# Tuning a minibinder against NinB

The surface of NinB covered by this 88-residue minibinder was mostly helical. Tyrosine, isoleucine, tryptophan and leucine side chains formed a hydrophobic patch, bordered by a histidine and a positively charged lysine and arginine.

NinB sequence: MKRWRITQDNLPNLIEKLSQLNFSKKWEVTITESKDKRSVDQNDRLWALYKSIGDHVGYTPDQVHDIMGYKFLRKQKVINNKTVEVVRSTTNLSIKEMTEYQENIELWAGQLGWSWNYDER

Starting binder: NKYLIRFLISLLRKYRPKAKKVLKKPAKQFPDDKETKELYKFYLKIGKLVKEGDIEGIAKLAKKHPWHTMKVAVVASDLEEEEEAENQ

Predicted starting complex, target first:
């Protein structure tokens, strides 16, 4: 079963992804209110996400971690009067920043054909 | 992996000239940075294969250099996202 956590901010991207379905196939969508998922540790969810994407594209969770940080967590920092680019640690993300980071990863991975429930792998 | 390769080809067909500029600039700006130079060299190789339509060559090169392949995919994806933002 494919899961997508719907938010107001990501709704347009979900609609776009749905429009790209191959309608020669029959599809079914179930929408339910998010429940008790608040007890899930965001860090545990993040590493499950990395593993799931890695299984889809043939990369390890650590490789997915590194490239996702490169894409979404880069920032500029001044060190010894030089501006350098550093990647933020996921341990330093706020709850809101971690939510946004995971949503951005999921949306980008969808462009590679990834979803949470990948029966054809 | 066929999913990453298809994604990469579709983006590089459209964004190859812009991606070249994006990767060349850091390689010139930081000439002592081996990774930046190797990424640009990798990009030149895979871009040529895309231009030639050599799908098998792309797959072989990508398998040999998984990190560079994913970085190029990210660069091309960022360019697509920037173009979408400019057209809004």
């Amino acid at each position: 079963m494919k899961r997508w956590r719907i938010t107001q901010d990501n709704l347009p991207n979900l609609i776009e992804k749905l429009s790209q379905l191959n309608f020669s196939k029959k599809w079914e969508v179930t929408i339910t209110e998010s429940k008790d998922k608040r007890s899930v540790d965001q860090n545990d969810r993040l590493w499950a996400l990395y593993k799931s994407i890695g299984d889809h594209v043939g990369y390890t969770p650590d490789q997915v971690h590194d490239i996702m940080g490169y894409k979404f967590l880069r920032k500029q920092k001044v060190i010894n009067n030089k501006t350098v680019e550093v990647v933020r640690s996921t341990t330093n993300l706020s709850i809101k920043e971690m939510t946004e980071y995971q949503e951005n990863i999921e949306l980008w991975a969808g462009q590679l054909g990834w979803s949470w429930n990948y029966d054809e792998r | 992996n066929k999913y990453l390769i298809r994604f990469l080809i579709s983006l590089l067909r459209k964004y190859r000239p812009k991606a070249k500029k994006v990767l060349k600039k850091p390689a010139k700006q930081f000439p002592d940075d081996k990774e930046t130079k190797e990424l640009y060299k990798f990009y030149l190789k895979i871009g040529k294969l895309v231009k030639e339509g050599d799908i098998e060559g792309i797959a072989k090169l990508a398998k040999k250099h998984p990190w560079h392949t994913m970085k190029v995919a990210v660069v091309a994806s960022d360019l697509e996202e920037e173009e979408e933002a400019e057209n809004q």

The binder met this surface with its N-terminus and helices 1 and 4. Each design added substitutions to the baseline, meaning the best design so far, which began as the starting binder. All structures and binding effects here were computed, not measured in a laboratory.

1. The first design was N1M+P66S+K71Y. Binder Asn1 had hydrogen-bonded to the backbone of NinB His56, while in helix 4 Pro66 met target Tyr59 and Lys71 lay against target Ile67 and Tyr70. Swapped into the baseline, these substitutions severely impaired predicted binding. No reliable pose emerged, so the cause was unclear, though losing proline's rigidity may have contributed.

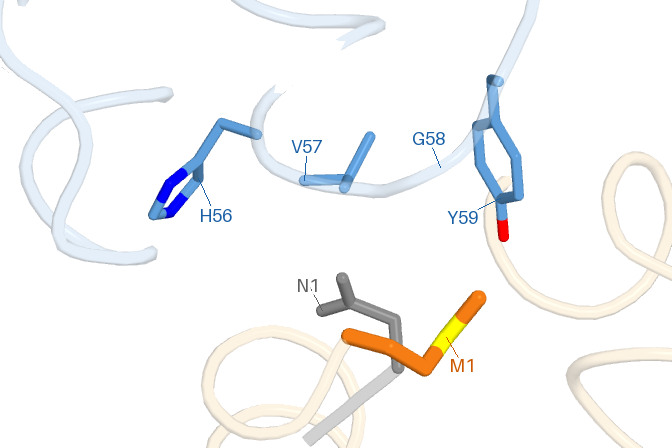
N1M near NinB His56, Val57 and Tyr59, with the old side chain gray, the new one orange and target residues blue. In every panel, a dashed line is a polar contact in that particular model; the text goes by what most predictions agree on, which may be fewer bonds.

2. I9V+M70L+V74I reshaped hydrophobic side chains. Binder Ile9 had no steady contact, but Met70 and Val74 in helix 4 both rested on NinB Ile67 and Trp108. The trio greatly weakened predicted binding. The binder's placement became uncertain, perhaps because even similar side chains can fit poorly when their branching changes.

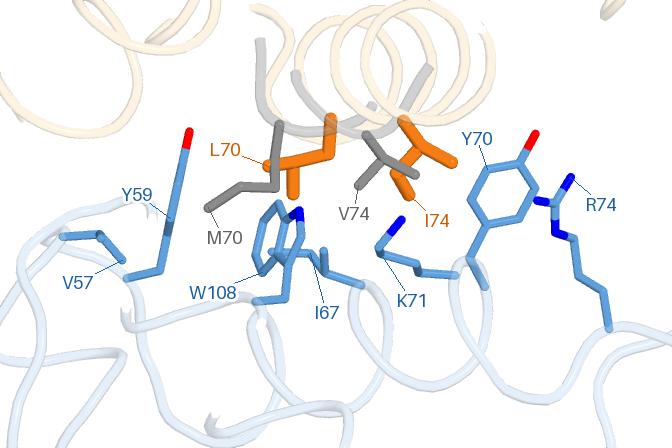
V74I and M70L among NinB Tyr59, Ile67, Tyr70 and Trp108.

3. N1I+D78T+E80Y replaced the binder's terminal asparagine, Asp78, which formed salt bridges with NinB Lys71 and Arg74, and Glu80, which grazed target Gln111. The computed effect was strongly unfavorable. There was no dependable pose, but removing negative charge beside a basic patch was a plausible cost.

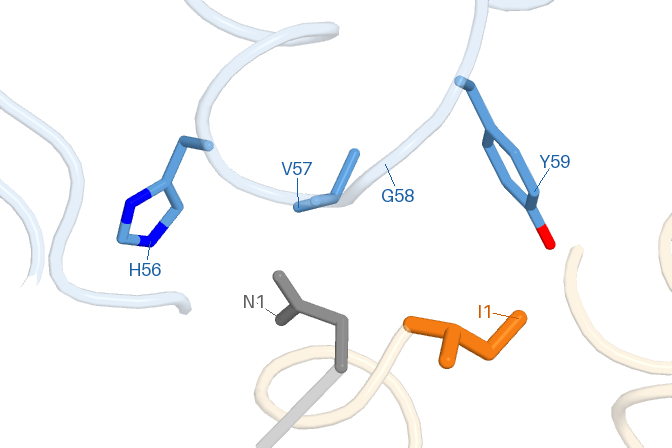
N1I beside NinB His56, Val57 and Gly58.

4. N1M+P66Q+T69F changed binder Asn1 and two neighbors of NinB Tyr59: Pro66, whose backbone hydrogen-bonded to it, and Thr69, which only brushed it. With these, the binder was predicted to grip far worse. Its new contacts could not be established, though a bulky phenylalanine might have crowded that tyrosine.

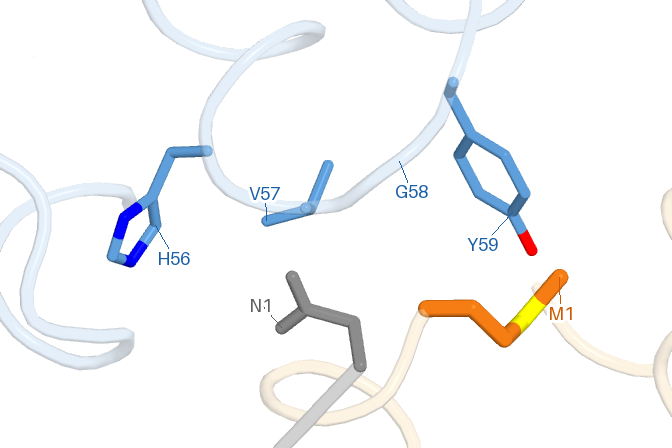
N1M alongside NinB His56 through Tyr59.

5. In F7Y+A59E+V72I, only binder Phe7 had steady contacts, reaching from helix 1 to NinB Trp108, Gln111 and Leu112. When this design was modeled, the complex was greatly destabilized. No clear pose remained. Burying a hydroxyl may have been costly, or the other substitutions may have disturbed the fold.

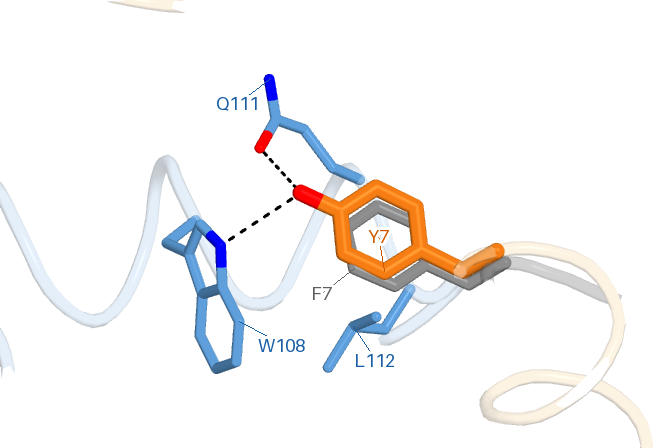
F7Y with NinB Trp108, Gln111 and Leu112.

6. Y3W+L4Y+E81Y introduced large aromatics. Binder Tyr3 had leaned on NinB His56 and Leu4 on target Tyr59, while Glu81 paired with target Lys71. Added to the baseline, the set sharply reduced predicted binding. The pose was unresolved, but tyrosine could not have kept the salt bridge, and helix 1 may have become crowded.

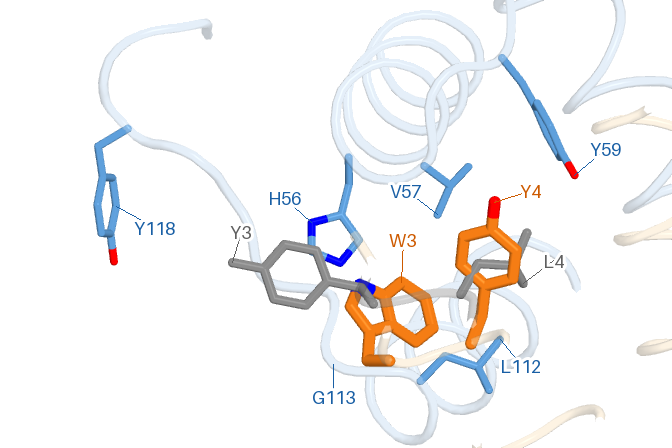
Y3W and L4Y near NinB His56, Tyr59 and Leu112.

7. Y3W+K71W+E80M altered binder Tyr3, next to NinB His56, binder Lys71, against target Ile67 and Tyr70, and the peripheral Glu80. These substitutions left predicted binding much weaker. Without a trustworthy pose, excess bulk from the tryptophans was only a guess at the cause.

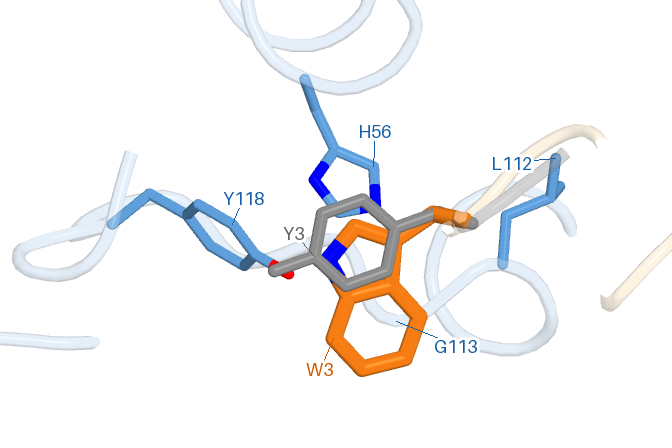
Y3W, laid onto the baseline's pose, near NinB His56, Leu112 and Tyr118.

8. Y3F+K71Y+D78A removed the hydroxyl from binder Tyr3 beside NinB His56, put a ring where binder Lys71 met target Tyr70, and removed the salt-bridging group of Asp78. The prediction was heavily unfavorable. No new contacts could be trusted. As in design 3, losing the acid was a possible cause that was not tested alone.

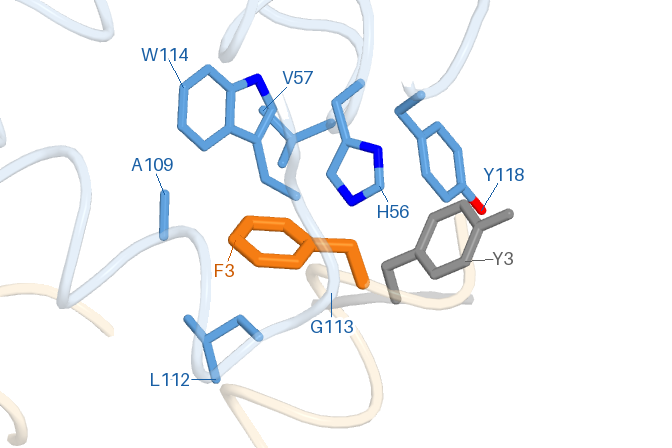
Y3F with NinB His56, Val57, Leu112 and Trp114.

9. L4M+I55Y+E80A changed binder Leu4, on NinB Tyr59, Ile55 in helix 3, which had no steady contact, and Glu80, at the fringe of target Gln111. The resulting binder was expected to hold NinB far less well. Met4 settled on target Leu112, binder Trp67 gained target Gln63, and binder Val74 lost target Ile67. Neither Tyr55 nor Ala80 steadily touched NinB, and these modest shifts did not explain so large a drop.

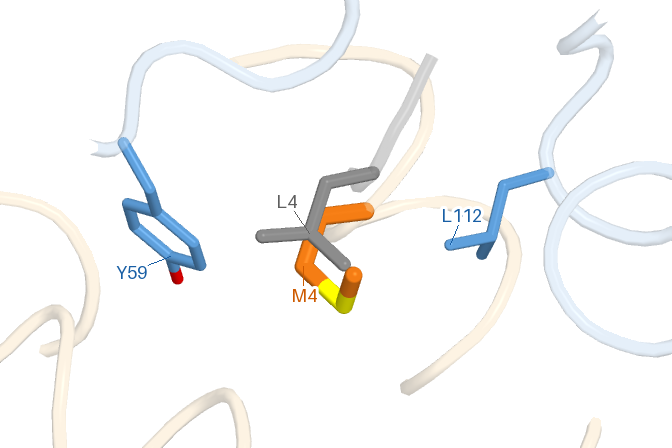
L4M with NinB Tyr59 and Leu112.

10. F7M+S77N+D78Y replaced two binder partners of NinB Trp108, the aromatic Phe7 and the hydrogen-bonding Ser77, along with the salt-bridging Asp78. Modeling gave a much less stable complex. The binder found no convincing position, possibly because packing and charge pairing were disturbed together.

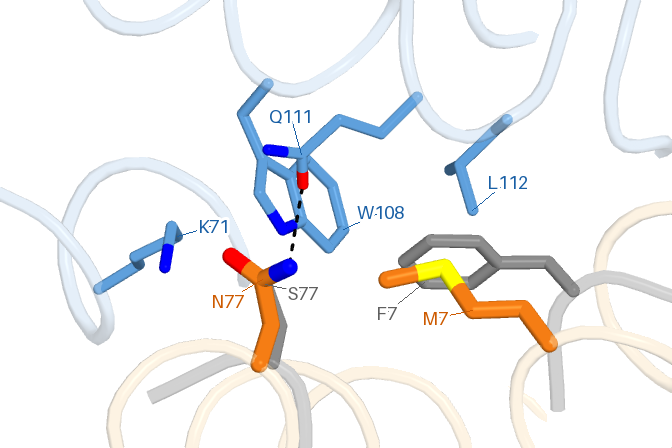
S77N and F7M around NinB Lys71, Trp108 and Leu112.

11. L4M+F30Y+W67M changed binder Leu4 on NinB Tyr59, the loop residue Phe30, which lacked steady contact, and Trp67 in helix 4, which covered target Asp66 and Ile67. Swapped in, they boosted predicted binding, and this design became the baseline. Met67 nestled against target Gln63 and Ile67, Met4 skimmed target Tyr59 and Leu112, and Tyr30 brushed target Thr83, although binder Val74 lost target Ile67. Flexible methionine may have fitted better than tryptophan. Since L4M also appeared in design 9, it did not guarantee a gain.

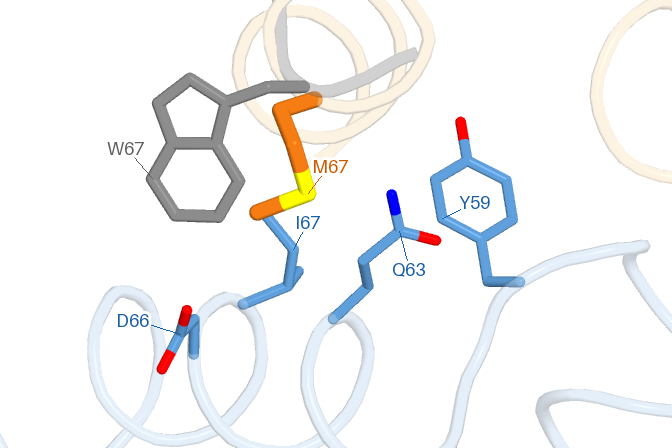
W67M beside NinB Gln63, Asp66 and Ile67.

12. N1L+Y30Q+M70F replaced the binder's hydrogen-bonding Asn1, Tyr30 near NinB Thr83, and Met70, which sat among target Tyr59, Ile67 and Trp108. The combination drastically weakened predicted binding. The pose was uncertain, but a rigid ring at binder position 70 may have been too large for that space.

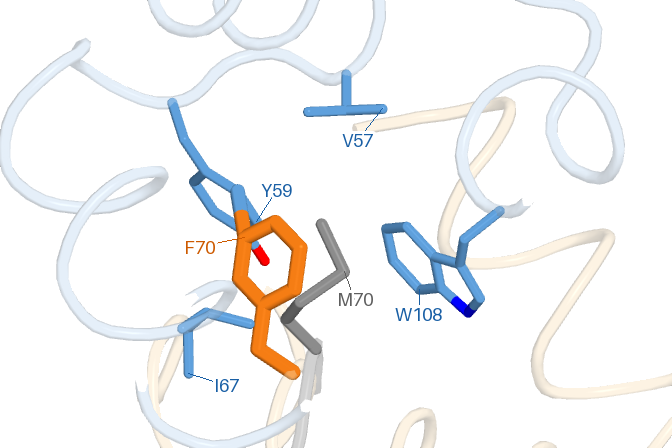
M70F among NinB Tyr59, Ile67 and Trp108.

13. N1V+F7Q+S77I made binder Asn1 and Ser77, hydrogen-bond partners of NinB His56 and Trp108 respectively, nonpolar, and made Phe7, also on Trp108, polar. The computed result was very unfavorable. No reliable arrangement appeared. Valine and isoleucine side chains cannot hydrogen-bond, and glutamine probably suited the hydrophobic patch poorly.

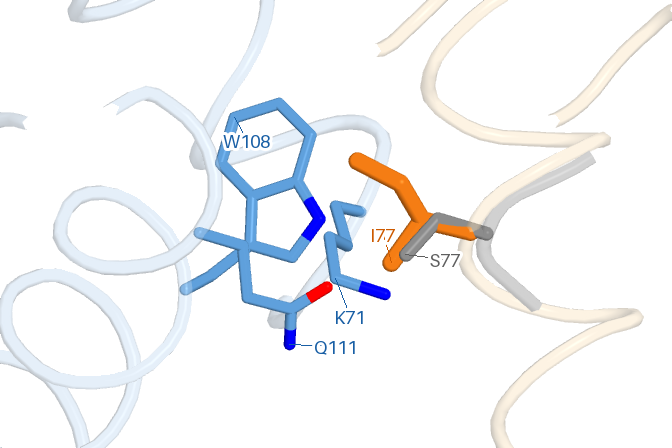
S77I, laid onto the baseline's pose, near NinB Lys71, Trp108 and Gln111.

14. P66V+M70Y+S77Y ran along binder helix 4, where Pro66 and Met70 touched NinB Tyr59, and Met70 and Ser77 touched target Trp108. With these, the predicted grip was far poorer. New contacts were undetermined, though the added rings might have held the helix away from the target.

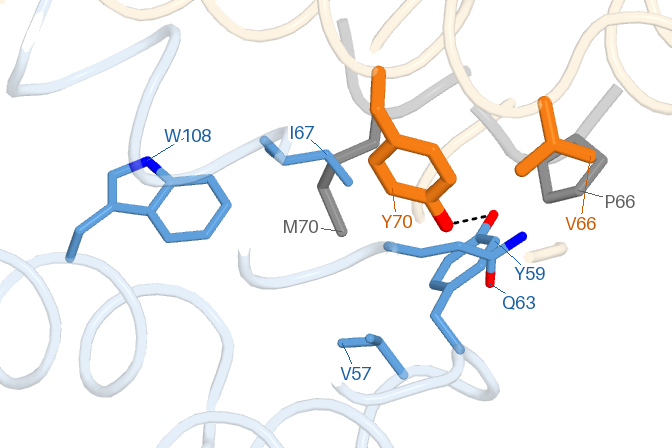
M70Y and P66V near NinB Tyr59, Gln63, Ile67 and Trp108.

15. N1D+M67T+V74L changed binder Asn1 at NinB His56, Met67 at target Gln63 and Ile67, and Val74 at target Tyr70, Lys71 and Trp108. The modeled complex was severely destabilized, and no firm pose emerged. As in design 2, position 74 had grown, suggesting limited room there without proving it.

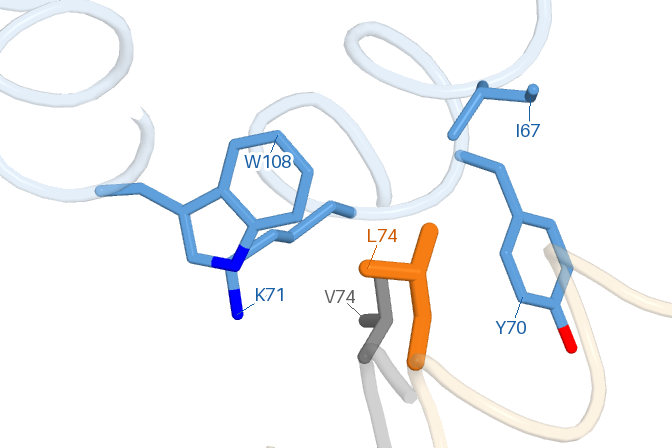
V74L among NinB Ile67, Tyr70, Lys71 and Trp108.

16. P26M+Q29L+A62S involved binder residues with no steady target contact: Pro26 and Gln29 in helix 1, and Ala62 in helix 3. Placed in the baseline, these substitutions improved predicted binding and were carried forward. Met26 lightly touched NinB Tyr70, Arg74 and Glu85, and Leu29 grazed target Gln76 and Thr83, while Ser62 stayed out of the interface. Binder Tyr30 gained a hydrogen bond to target Gln76 and leaned on Thr83, and binder Asn1 gained one to the backbone of target Val57. A broader contact area may have explained the improvement.

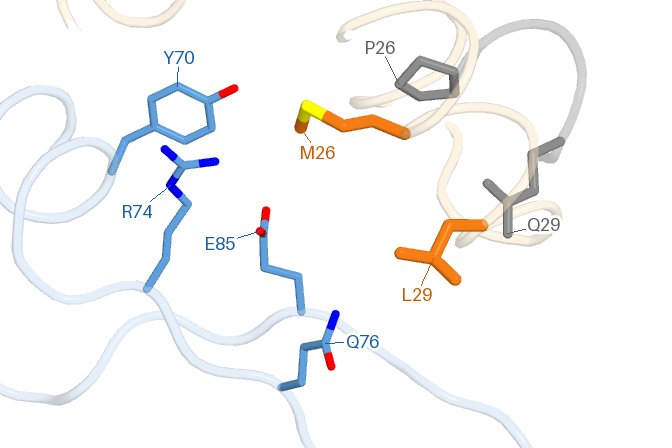
P26M and Q29L near NinB Tyr70, Arg74, Gln76 and Glu85.

17. L29N+Y30Q+M70A put amides at the binder's edge and trimmed helix 4. Leu29 had brushed NinB Gln76 and Thr83, Tyr30 had hydrogen-bonded to target Gln76 and covered Thr83 through Glu85, and Met70 had met target Tyr59, Ile67 and Trp108. The set strengthened predicted binding and became the baseline. Asn29 and Gln30 made only glancing contacts, and Ala70 kept target Tyr59 and Ile67 but lost Trp108. Binder Asn1 now reached target Gly58, and Met4 settled onto target Tyr59 and Leu112. Alanine may have allowed closer seating than leucine, phenylalanine or tyrosine did at position 70, although its effect was never isolated.

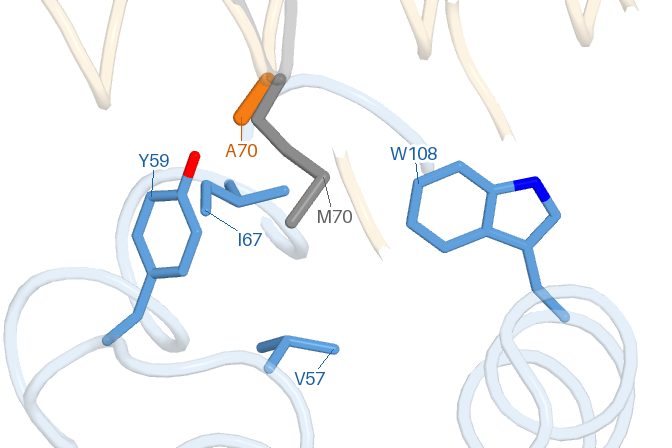
M70A with NinB Val57, Tyr59, Ile67 and Trp108.

Design 17 was the best overall, predicted to bind far better than the starting binder. It carried L4M+P26M+Q29N+F30Q+A62S+W67M+M70A.

Final binder: NKYMIRFLISLLRKYRPKAKKVLKKMAKNQPDDKETKELYKFYLKIGKLVKEGDIEGIAKLSKKHPMHTAKVAVVASDLEEEEEAENQ

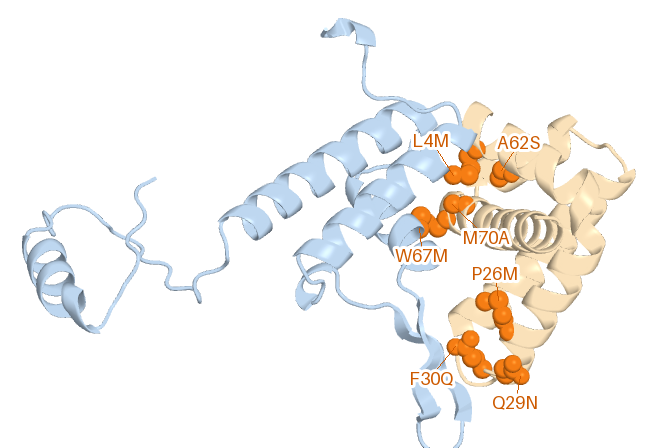
The final complex, with NinB pale blue, the binder pale orange and side chains that differ from the start as orange spheres.

Against NinB, the predictions favored a helix 4 face of compact or flexible side chains. Binder Pro66, Met67 and Ala70 gathered around target Tyr59, the latter two also meeting Ile67. Binder Val74 rested on target Tyr70, Lys71 and Trp108, the binder's own Lys71 lay on that same Tyr70, and the small, polar Ser77 hydrogen-bonded to target Trp108. Acids at binder positions 78 and 81 paired with target Lys71, with Asp78 also reaching target Arg74.

At the binder's N-terminal end, the favored design used Asn1 to hydrogen-bond to the backbone of target His56 and Val57, and Tyr3 to cover that histidine. Hydrophobic Met4 met target Tyr59 and Leu112, while aromatic Phe7 lay across target Trp108, Gln111 and Leu112.

The predictions disfavored designs that put rings at binder positions 70 or 71, enlarged Val74 or Ser77, removed the salt-bridging acids, or replaced Asn1, Tyr3, Phe7 or Pro66. Because substitutions always came in threes, these preferences describe combinations more securely than any single residue.